The target is an EthD domain-containing protein from Agaricales.

Target sequence: MSLRQDRVRILAFIKKVDSVSKEEFSRYWVEDHSKIFMSMAIAKTNLLKYEQAHTNDAICKVFEGMGMHPPPWDGMATFEAESYEKIFAVFKDEEYLKIVLPDELKFIDRPNCKMLPLDLAPILDRETTE

Starting nanobody, numbered sequentially along the chain: QVQLQESGGGLEQPGGSLRLSCATSGVFSDKNLTGWYRQAPGKQRELVATFITDDTIYYADFVEGRFTISRDNAKNTVYLQMNGLRPEDTAVYYCHAWILLDDSVFFQDYWGQGTQVTVSS

Co-folded model of the target and the binder:
């Protein structure tokens, strides 16, 4: 097994703004923002995967009761493409800057978000049935 | 290398006005976000207003038309004109630049040292 050479991943760690509840953050992100993000032609062309992971507050509370301290992220976004350049182009695009980024500022605390470039080694990857 | 220096904070009465200035060093373009955040004691830092492009500005809802962001590109300076000040506007105001580097996806955050705005009750 080796690291994949056919795609790369960037993982974005997302913090919500204080003025929005976690419930409204998650609803807006999946129901409204996702459509705005996917309206970008370059996202459709360049990305192999765009996935939102929403932090599960109930399970985080269970972890805290066990003495664990989950990181304070409200969610994570996965972006995969054939190269980092293809992911970079999405976030440099004029539609991103003029349409998508203003929408993010409504519910995402952008200065406290982080991005992490990743290489992948699939060790176990089972497909679900139908 | 970008450096940010705020000035113009101070003590004001309710309904008063202040103009904050942020002198910037470095290259600015219409792809860079430059604007203002604030932080009151015990609260999270929050966005006040920012340029997204030369023609696109974002204002937080709490601004309610009272503040105006502007810039002078020849002087590399961003301004926040604050009118109708309220005690709730008391905070440290930070100039912020969020710069998209041409050769990476990573935005680089740059923060000033902050300038105190105090609105008496």
């Amino acid at each position: 097994m080796s690291l994949r050479q056919d795609r790369v991943r960037i993982l974005a760690f997302i913090k919500k703004v204080d003025s929005v509840s976690k419930e409204e953050f998650s609803r807006y992100w999946v129901e409204d923002h996702s459509k705005i993000f996917m309206s970008m032609a370059i996202a459709k062309t360049n990305l192999l995967k765009y996935e939102q992971a929403h932090t599960n507050d109930a399970i985080c509370k269970v972890f805290e009761g066990m003495g664990m301290h989950p990181p304070p992220w409200d969610g994570m976004a996965t972006f995969e493409a054939e190269s980092y350049e293809k992911i970079f182009a999405v976030f440099k695009d004029e539609e991103y800057l003029k349409i998508v980024l203003p929408d993010e500022l409504k519910f995402i605390d952008r200065p406290n978000c982080k991005m992490l470039p990743l290489d992948l080694a699939p060790i176990l990857d089972r497909e679900t049935t139908e | 290398q970008v450096q940010l220096q705020e000035s113009g904070g101070g003590l004001e009465q309710p309904g008063g006005s202040l103009r904050l200035s942020c002198a910037t060093s470095g290259v600015f373009s219409d792809k860079n976000l430059t604007g203002w955040y604030r932080q009151a004691p015990g609260k999270q830092r929050e966005l006040v207003a920012t340029f997204i492009t030369d023609d696109t500005i974002y204002y937080a809802d709490f601004v309610e038309g009272r503040f105006t962001i502007s810039r002078d590109n020849a002087k590399n300076t961003v301004y926040l004109q604050m009118n109708g000040l309220r005690p709730e506007d008391t905070a440290v105001y930070y100039c912020h630049a969020w710069i998209l580097l041409d050769d990476s996806v990573f935005f680089q955050d740059y923060w000033g040292q902050g300038t105190q705005v105090t609105v008496s009750s």

Binding has not been measured, and every structure and outcome described here is a computed prediction.

We begin with Thr50→Met/Tyr58→Thr in CDR2, where Tyr58 rests on the target's Leu105 and Thr50 just grazes it. Following these mutations, the complex shows impaired predicted binding, and the starting design remains the template. The mutant cannot be placed reliably, so lost aromatic packing is only a possible explanation.

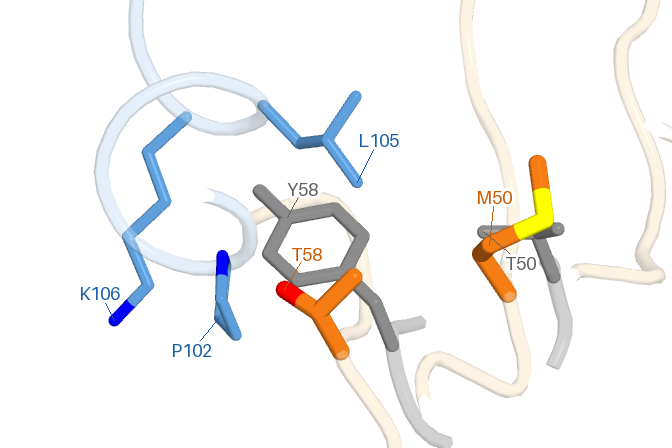
Tyr58→Thr/Thr50→Met, with old side chains in gray, new ones in orange, and target Pro102, Leu105 and Lys106 in blue. Each close-up shows one of several predicted models, with close polar atoms joined by dashes; only those that persist from model to model count as bonds in the text.

Val105→Pro/Phe106→Trp alters CDR3, where the valine touches target Phe88 and the phenylalanine touches target Met115 and Pro117. Predicted binding goes up, and this mutant becomes the template. The proline meets target Ile10, Phe88 and Phe91, while the tryptophan keeps Met115. Together they probably fit this hydrophobic patch better, though neither can be credited alone.

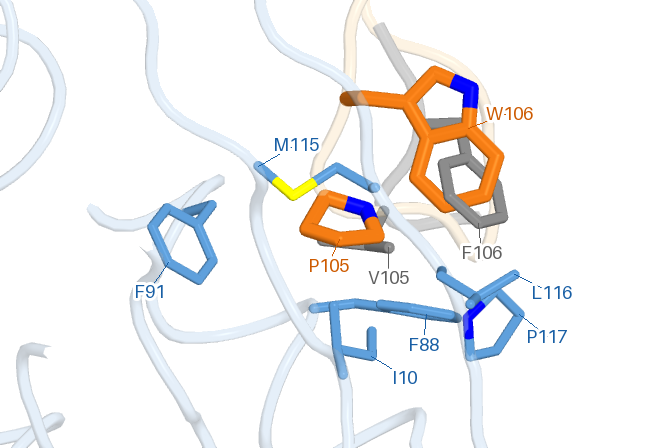
Val105→Pro/Phe106→Trp beside target Ile10, Phe88, Phe91, Met115 and Pro117.

Leu33→Lys/Thr50→Lys/Trp98→Lys/Trp106→His spans all three CDRs. The binder's Trp98 covers target Leu101, Leu105, Arg110 and Pro111, its Leu33 and Thr50 skim those leucines, and its Trp106 lies on target Met115. The computed call is far worse, with no dependable pose. Three positive charges near nonpolar side chains and an arginine are a plausible cause.

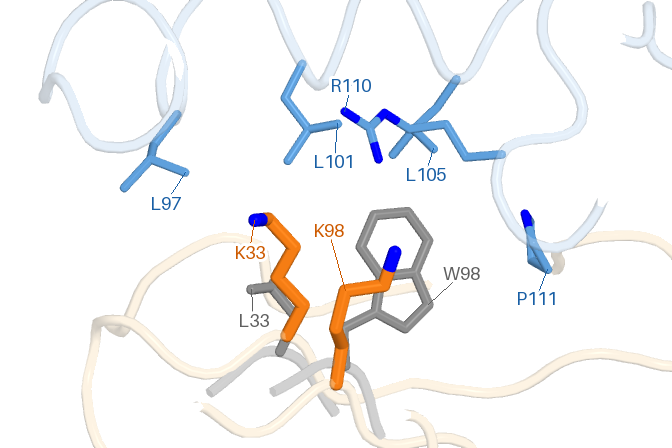
Trp98→Lys/Leu33→Lys overlaid on the earlier pose, with target Leu97, Leu101, Leu105, Arg110 and Pro111.

Thr53→Leu replaces a CDR2 residue touching target Leu97. With this mutation, the complex shows greatly improved predicted binding, and we have a new template. Leu53 lies against target Leu97 and Lys98, and the pose shifts: binder Lys31 hydrogen-bonds to the backbone of target Lys92 and binder Leu33 regains target Leu101, while a few other contacts go. Leucine likely suits the greasy surface formed by a leucine and a lysine's aliphatic stem.

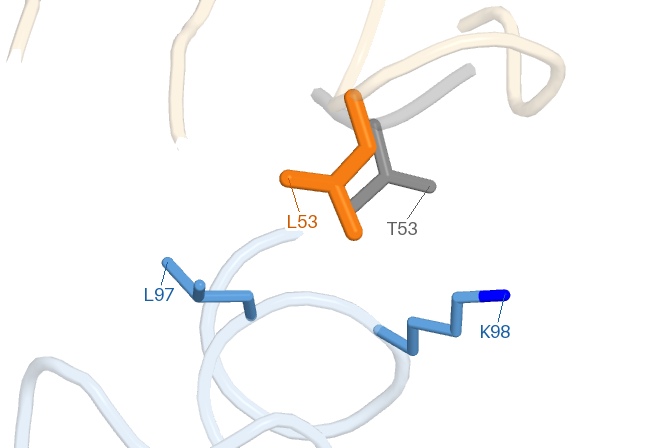
Thr53→Leu beside target Leu97 and Lys98.

Leu33→Met changes the CDR1 residue resting on target Leu101. Modelled binding stays about where it was, so the template keeps leucine. Methionine also reaches target Leu105, but the two hydrophobic side chains appear to serve equally well.

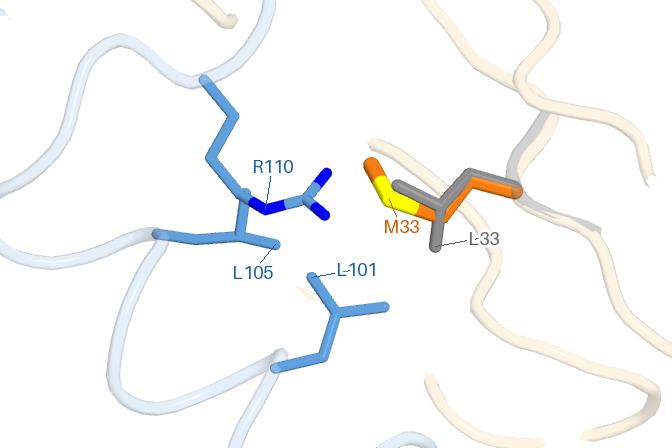
Leu33→Met with target Leu101, Leu105 and Arg110.

In Lys31→Ile/Leu101→Gly, the CDR1 lysine bonds to the backbone of target Lys92 and touches target Leu97, whereas the binder's own Leu101, in CDR3, has no stable partner. The prediction comes out worse. Neither replacement holds a target contact, and binder Pro105 loses its backbone hydrogen bond to target Lys92. The cost could be the lysine's contacts, a floppier CDR3, or both.

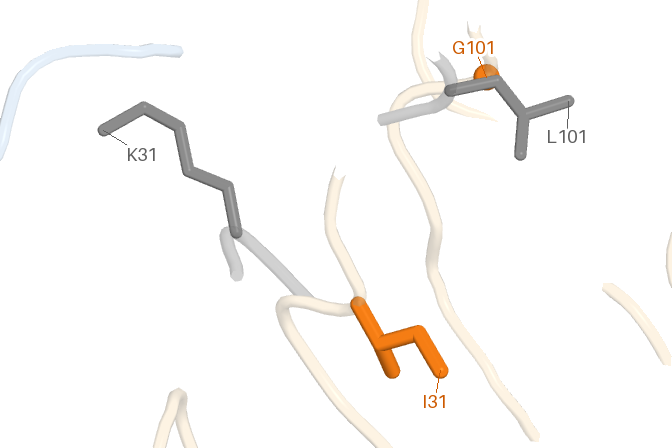
Lys31→Ile/Leu101→Gly, with the old binder superposed on the new pose.

Lys31→Ile/Pro105→Val/Trp106→Phe/Phe107→Tyr changes that lysine along with three CDR3 residues. The proline and phenylalanine contact target Lys92, and the tryptophan covers target Phe88, Phe91 and Met115. After these mutations, the complex shows weaker predicted binding. The loop still engages the target, but the smaller ring at 106 no longer reaches Met115 and binder Ile31 again finds no partner; either loss may contribute.

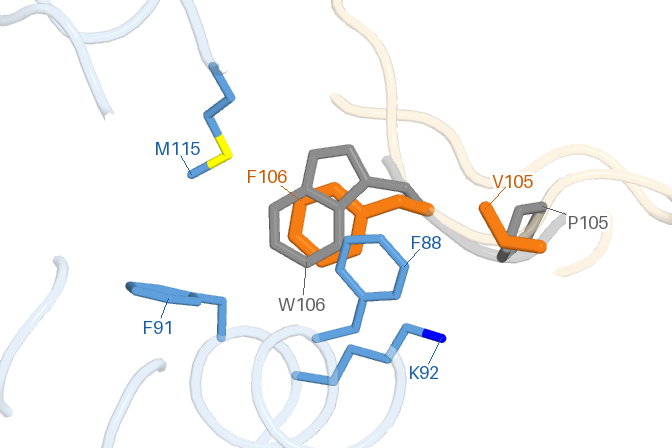
Trp106→Phe/Pro105→Val with target Phe88, Phe91, Lys92 and Met115.

Trp98→Glu puts an acid in place of a CDR3 ring lying on target Leu97 and Leu101. Predicted binding essentially stays put, as does the template. The glutamate forms a salt bridge with target Arg110, while binder Lys31 and Pro105 lose their hydrogen bonds to target Lys92. It looks like an even trade.

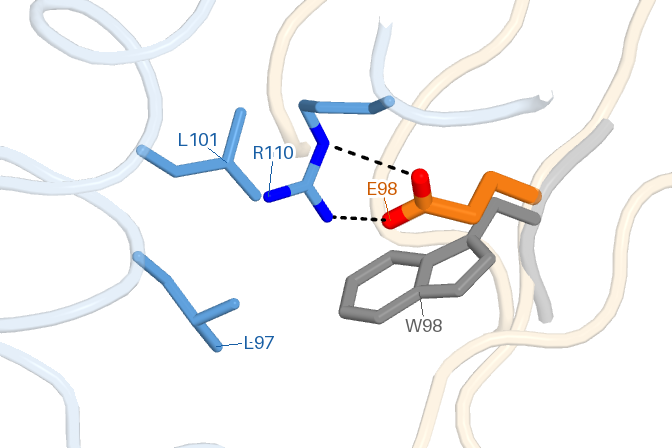
Trp98→Glu with target Leu97, Leu101 and Arg110.

Thr50→Tyr/Tyr58→Arg returns to CDR2, where the threonine brushes target Leu105 and the tyrosine now leans on target Leu105 and Lys106. The computed verdict is far worse, and no trustworthy pose emerges. Both mutants of this pair enlarge position 50 and remove the ring at 58, so crowding and lost packing cannot be told apart.

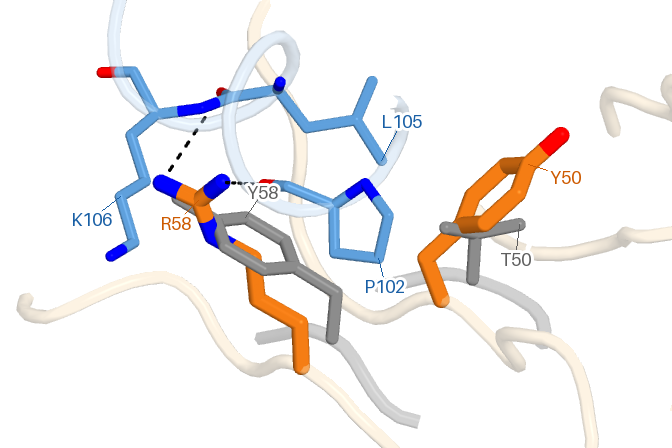
Tyr58→Arg/Thr50→Tyr with target Pro102, Leu105 and Lys106.

Leu100→Val shortens a CDR3 side chain that sits against target Lys92. Following this mutation, the complex shows severely impaired predicted binding. Valine still touches Lys92, although binder Ile52 loses target Leu101 and binder Trp98 loses target Leu97. The local contacts do not explain so large a drop; perhaps β-branching disturbs the loop.

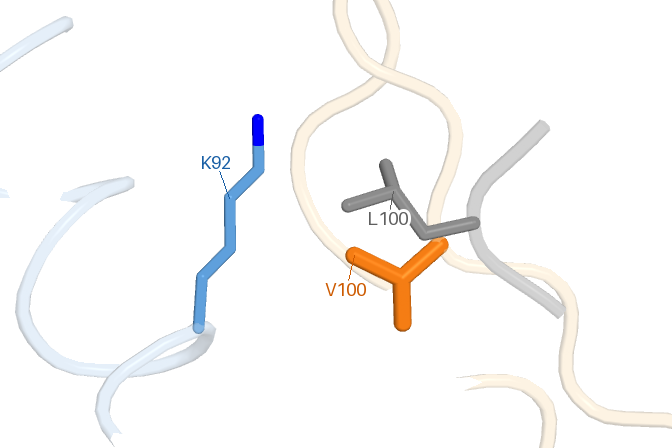
Leu100→Val beside target Lys92.

Pro105→Val/Trp106→Val replaces the proline whose backbone bonds to target Lys92 and the tryptophan spanning target Phe88, Phe91 and Met115. Expected binding goes down sharply. Binder Val105 touches Phe88, but Val106 makes no lasting contact, and the neighbouring Phe107 takes over Phe91 and Met115. Binder Lys31 also lets go. Valine is probably too short for position 106, though losing the proline may matter too.

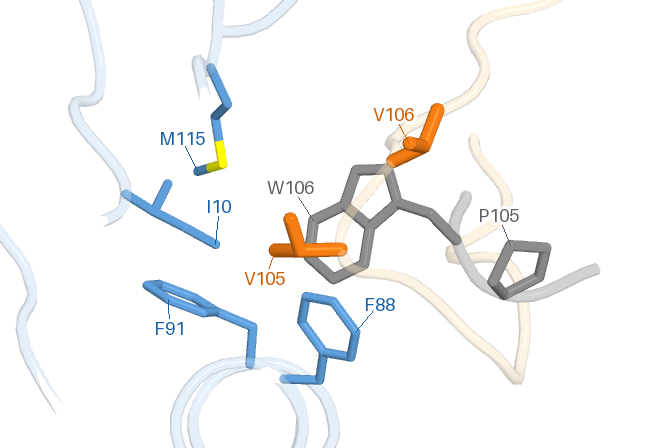
Trp106→Val/Pro105→Val, with the old binder superposed on the new pose, near target Ile10, Phe88, Phe91 and Met115.

Ile52→Gln changes a CDR2 residue nestled among target Leu101, Pro102 and Leu105. The predicted call is much worse. Glutamine keeps only Pro102, and new hydrogen bonds elsewhere do not compensate. A polar amide seems a poor match for this nonpolar helical face.

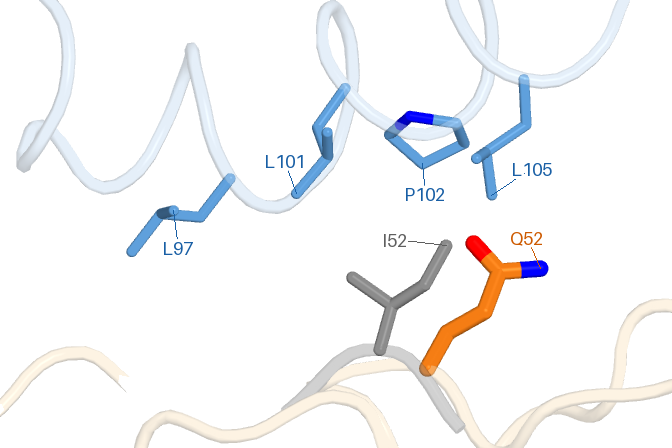
Ile52→Gln with target Leu97, Leu101, Pro102 and Leu105.

Ile52→Thr/His96→Trp/Trp98→Leu/Phe107→Leu alters the same isoleucine and three CDR3 residues: the histidine grazes target Pro111, the tryptophan covers target Leu97 and Leu101, and the phenylalanine meets target Lys92. With these mutations, the complex shows poorer modelled binding. The new tryptophan has no stable partner, while the leucines at 98 and 107 touch target Leu101 and Leu97, respectively. Threonine, like glutamine, retains only target Pro102, which suggests the same problem at binder position 52 without isolating it.

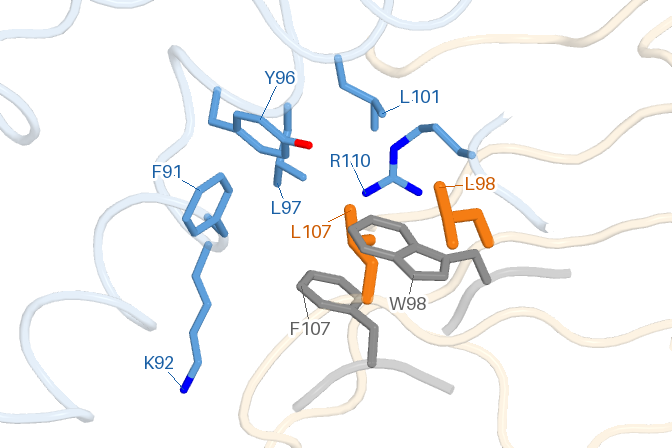
Phe107→Leu/Trp98→Leu with target Phe91, Lys92, Leu97, Leu101 and Arg110.

Asn32→Lys/Thr56→Ile/Trp98→Glu/Phe107→Tyr changes two residues without steady contacts, in CDR1 and CDR2, plus the tryptophan on target Leu97 and Leu101 and the phenylalanine on target Lys92. Predicted binding rises, and all four mutations enter the template. The isoleucine reaches target Lys98, the glutamate pairs with target Arg110, and the tyrosine hydrogen-bonds to the backbone of target Phe91 while lying on Leu97. The new lysine stays uninvolved. Since the glutamate alone was neutral, the gain probably comes from the other mutations or from the combination.

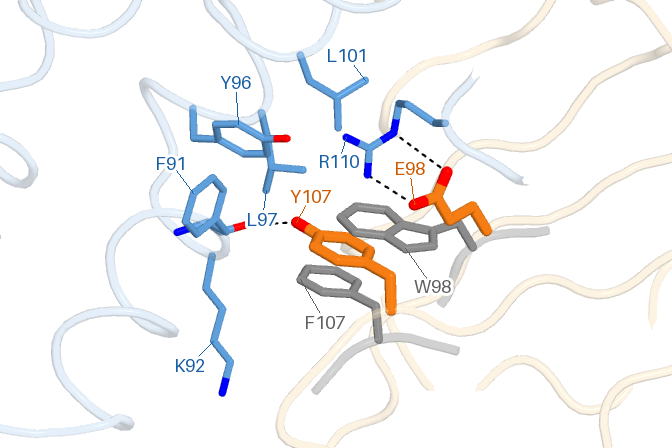
Phe107→Tyr/Trp98→Glu with target Phe91, Lys92, Leu97, Leu101 and Arg110.

In Leu33→Asn/Leu53→Ile/Pro105→Ile/Tyr107→Arg, the first leucine covers target Leu101 and Leu105, the second target Leu97 and Lys98, the proline target Phe88, and the tyrosine target Phe91 and Leu97. The computed call is worse. Binder Ile105 spreads across the patch around target Phe88, but the asparagine only skims Leu101 and binder Ile53 loses Lys98. The arginine bonds to the backbones of target Arg110 and Cys113, close to Arg110's positive charge. Thinner helix packing and repulsion may outweigh the gains.

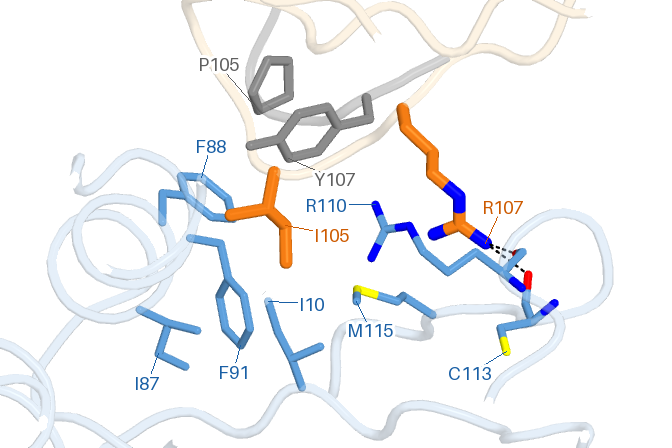
Tyr107→Arg/Pro105→Ile with target Ile10, Phe88, Phe91, Arg110, Cys113 and Met115.

Leu53→Trp/Ile56→Lys/Tyr58→Leu/Trp106→Met replaces three CDR2 residues that together cover target Leu97, Lys98, Leu105 and Lys106, plus the tryptophan on target Phe88, Phe91 and Met115. Following these mutations, the complex shows reduced predicted binding. The new tryptophan adds target Glu94, but the lysine hardly reaches target Lys98, a like charge. Binder Leu58 loses target Lys106 and the tyrosine's hydrogen bond to the Leu105 backbone, and the methionine misses Phe91. Any of these losses could be responsible.

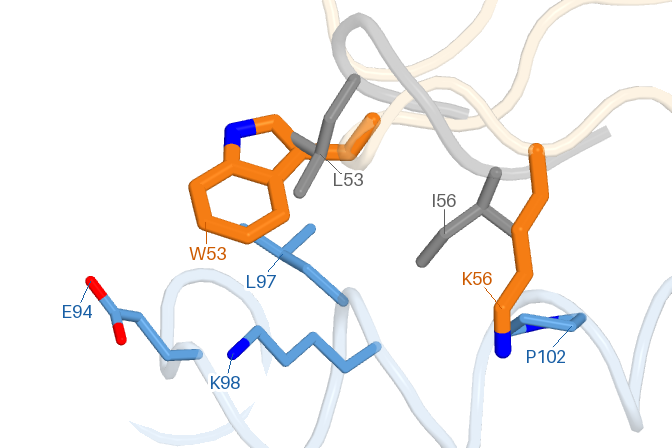
Leu53→Trp/Ile56→Lys with target Glu94, Leu97, Lys98 and Pro102.

Glu98→Met replaces the acid paired with target Arg110. Predicted binding holds roughly steady, and the template keeps glutamate. Methionine only brushes target Leu101 and Arg110, which suggests that the salt bridge is dispensable.

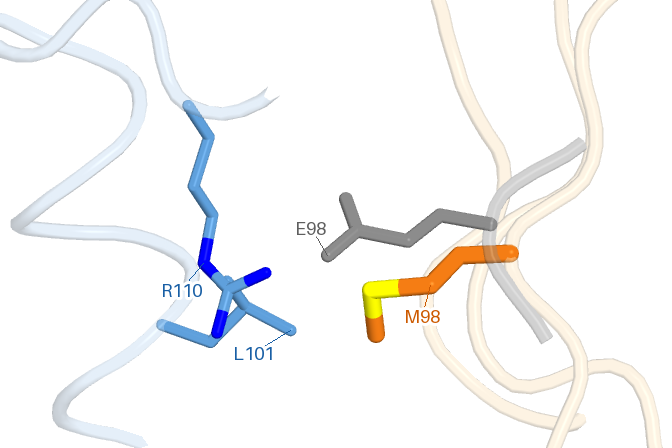
Glu98→Met with target Leu101 and Arg110.

The best design therefore carries Asn32→Lys/Thr53→Leu/Thr56→Ile/Trp98→Glu/Val105→Pro/Phe106→Trp/Phe107→Tyr. It is predicted to bind far better than the start, with a confidently modelled interface.

Final sequence: QVQLQESGGGLEQPGGSLRLSCATSGVFSDKKLTGWYRQAPGKQRELVATFILDDIIYYADFVEGRFTISRDNAKNTVYLQMNGLRPEDTAVYYCHAEILLDDSPWYQDYWGQGTQVTVSS

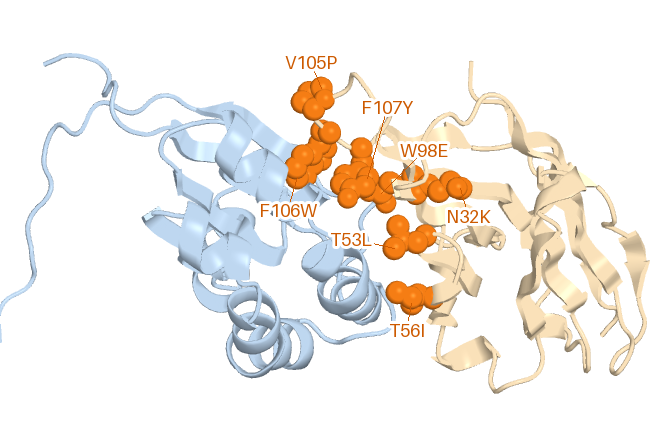
The final complex, with the target in pale blue, the binder in pale orange, and side chains that differ from the start as orange spheres.

The predictions favor a binder that covers the target's helical Leu97, Lys98, Leu101, Pro102 and Leu105 with nonpolar side chains. The clearest evidence is for binder Ile52 and Leu53, accompanied by leucine or methionine at 33 and, less certainly, Ile56 and Tyr58. In CDR3 they favor Leu100 against target Lys92 and, judging from combined mutations, Pro105 and Trp106 on the target's Phe88, Phe91 and Met115, with binder Tyr107 bonding to the Phe91 backbone. Binder position 98 is tolerant, accepting tryptophan, glutamate or methionine.

They argue most directly against a polar glutamine at binder position 52 and valine at 100. Combined mutants also caution against shrinking 106, removing Lys31, enlarging 50 while replacing Tyr58, and bringing positive charge toward the target's Leu101, Leu105, Lys98 or Arg110.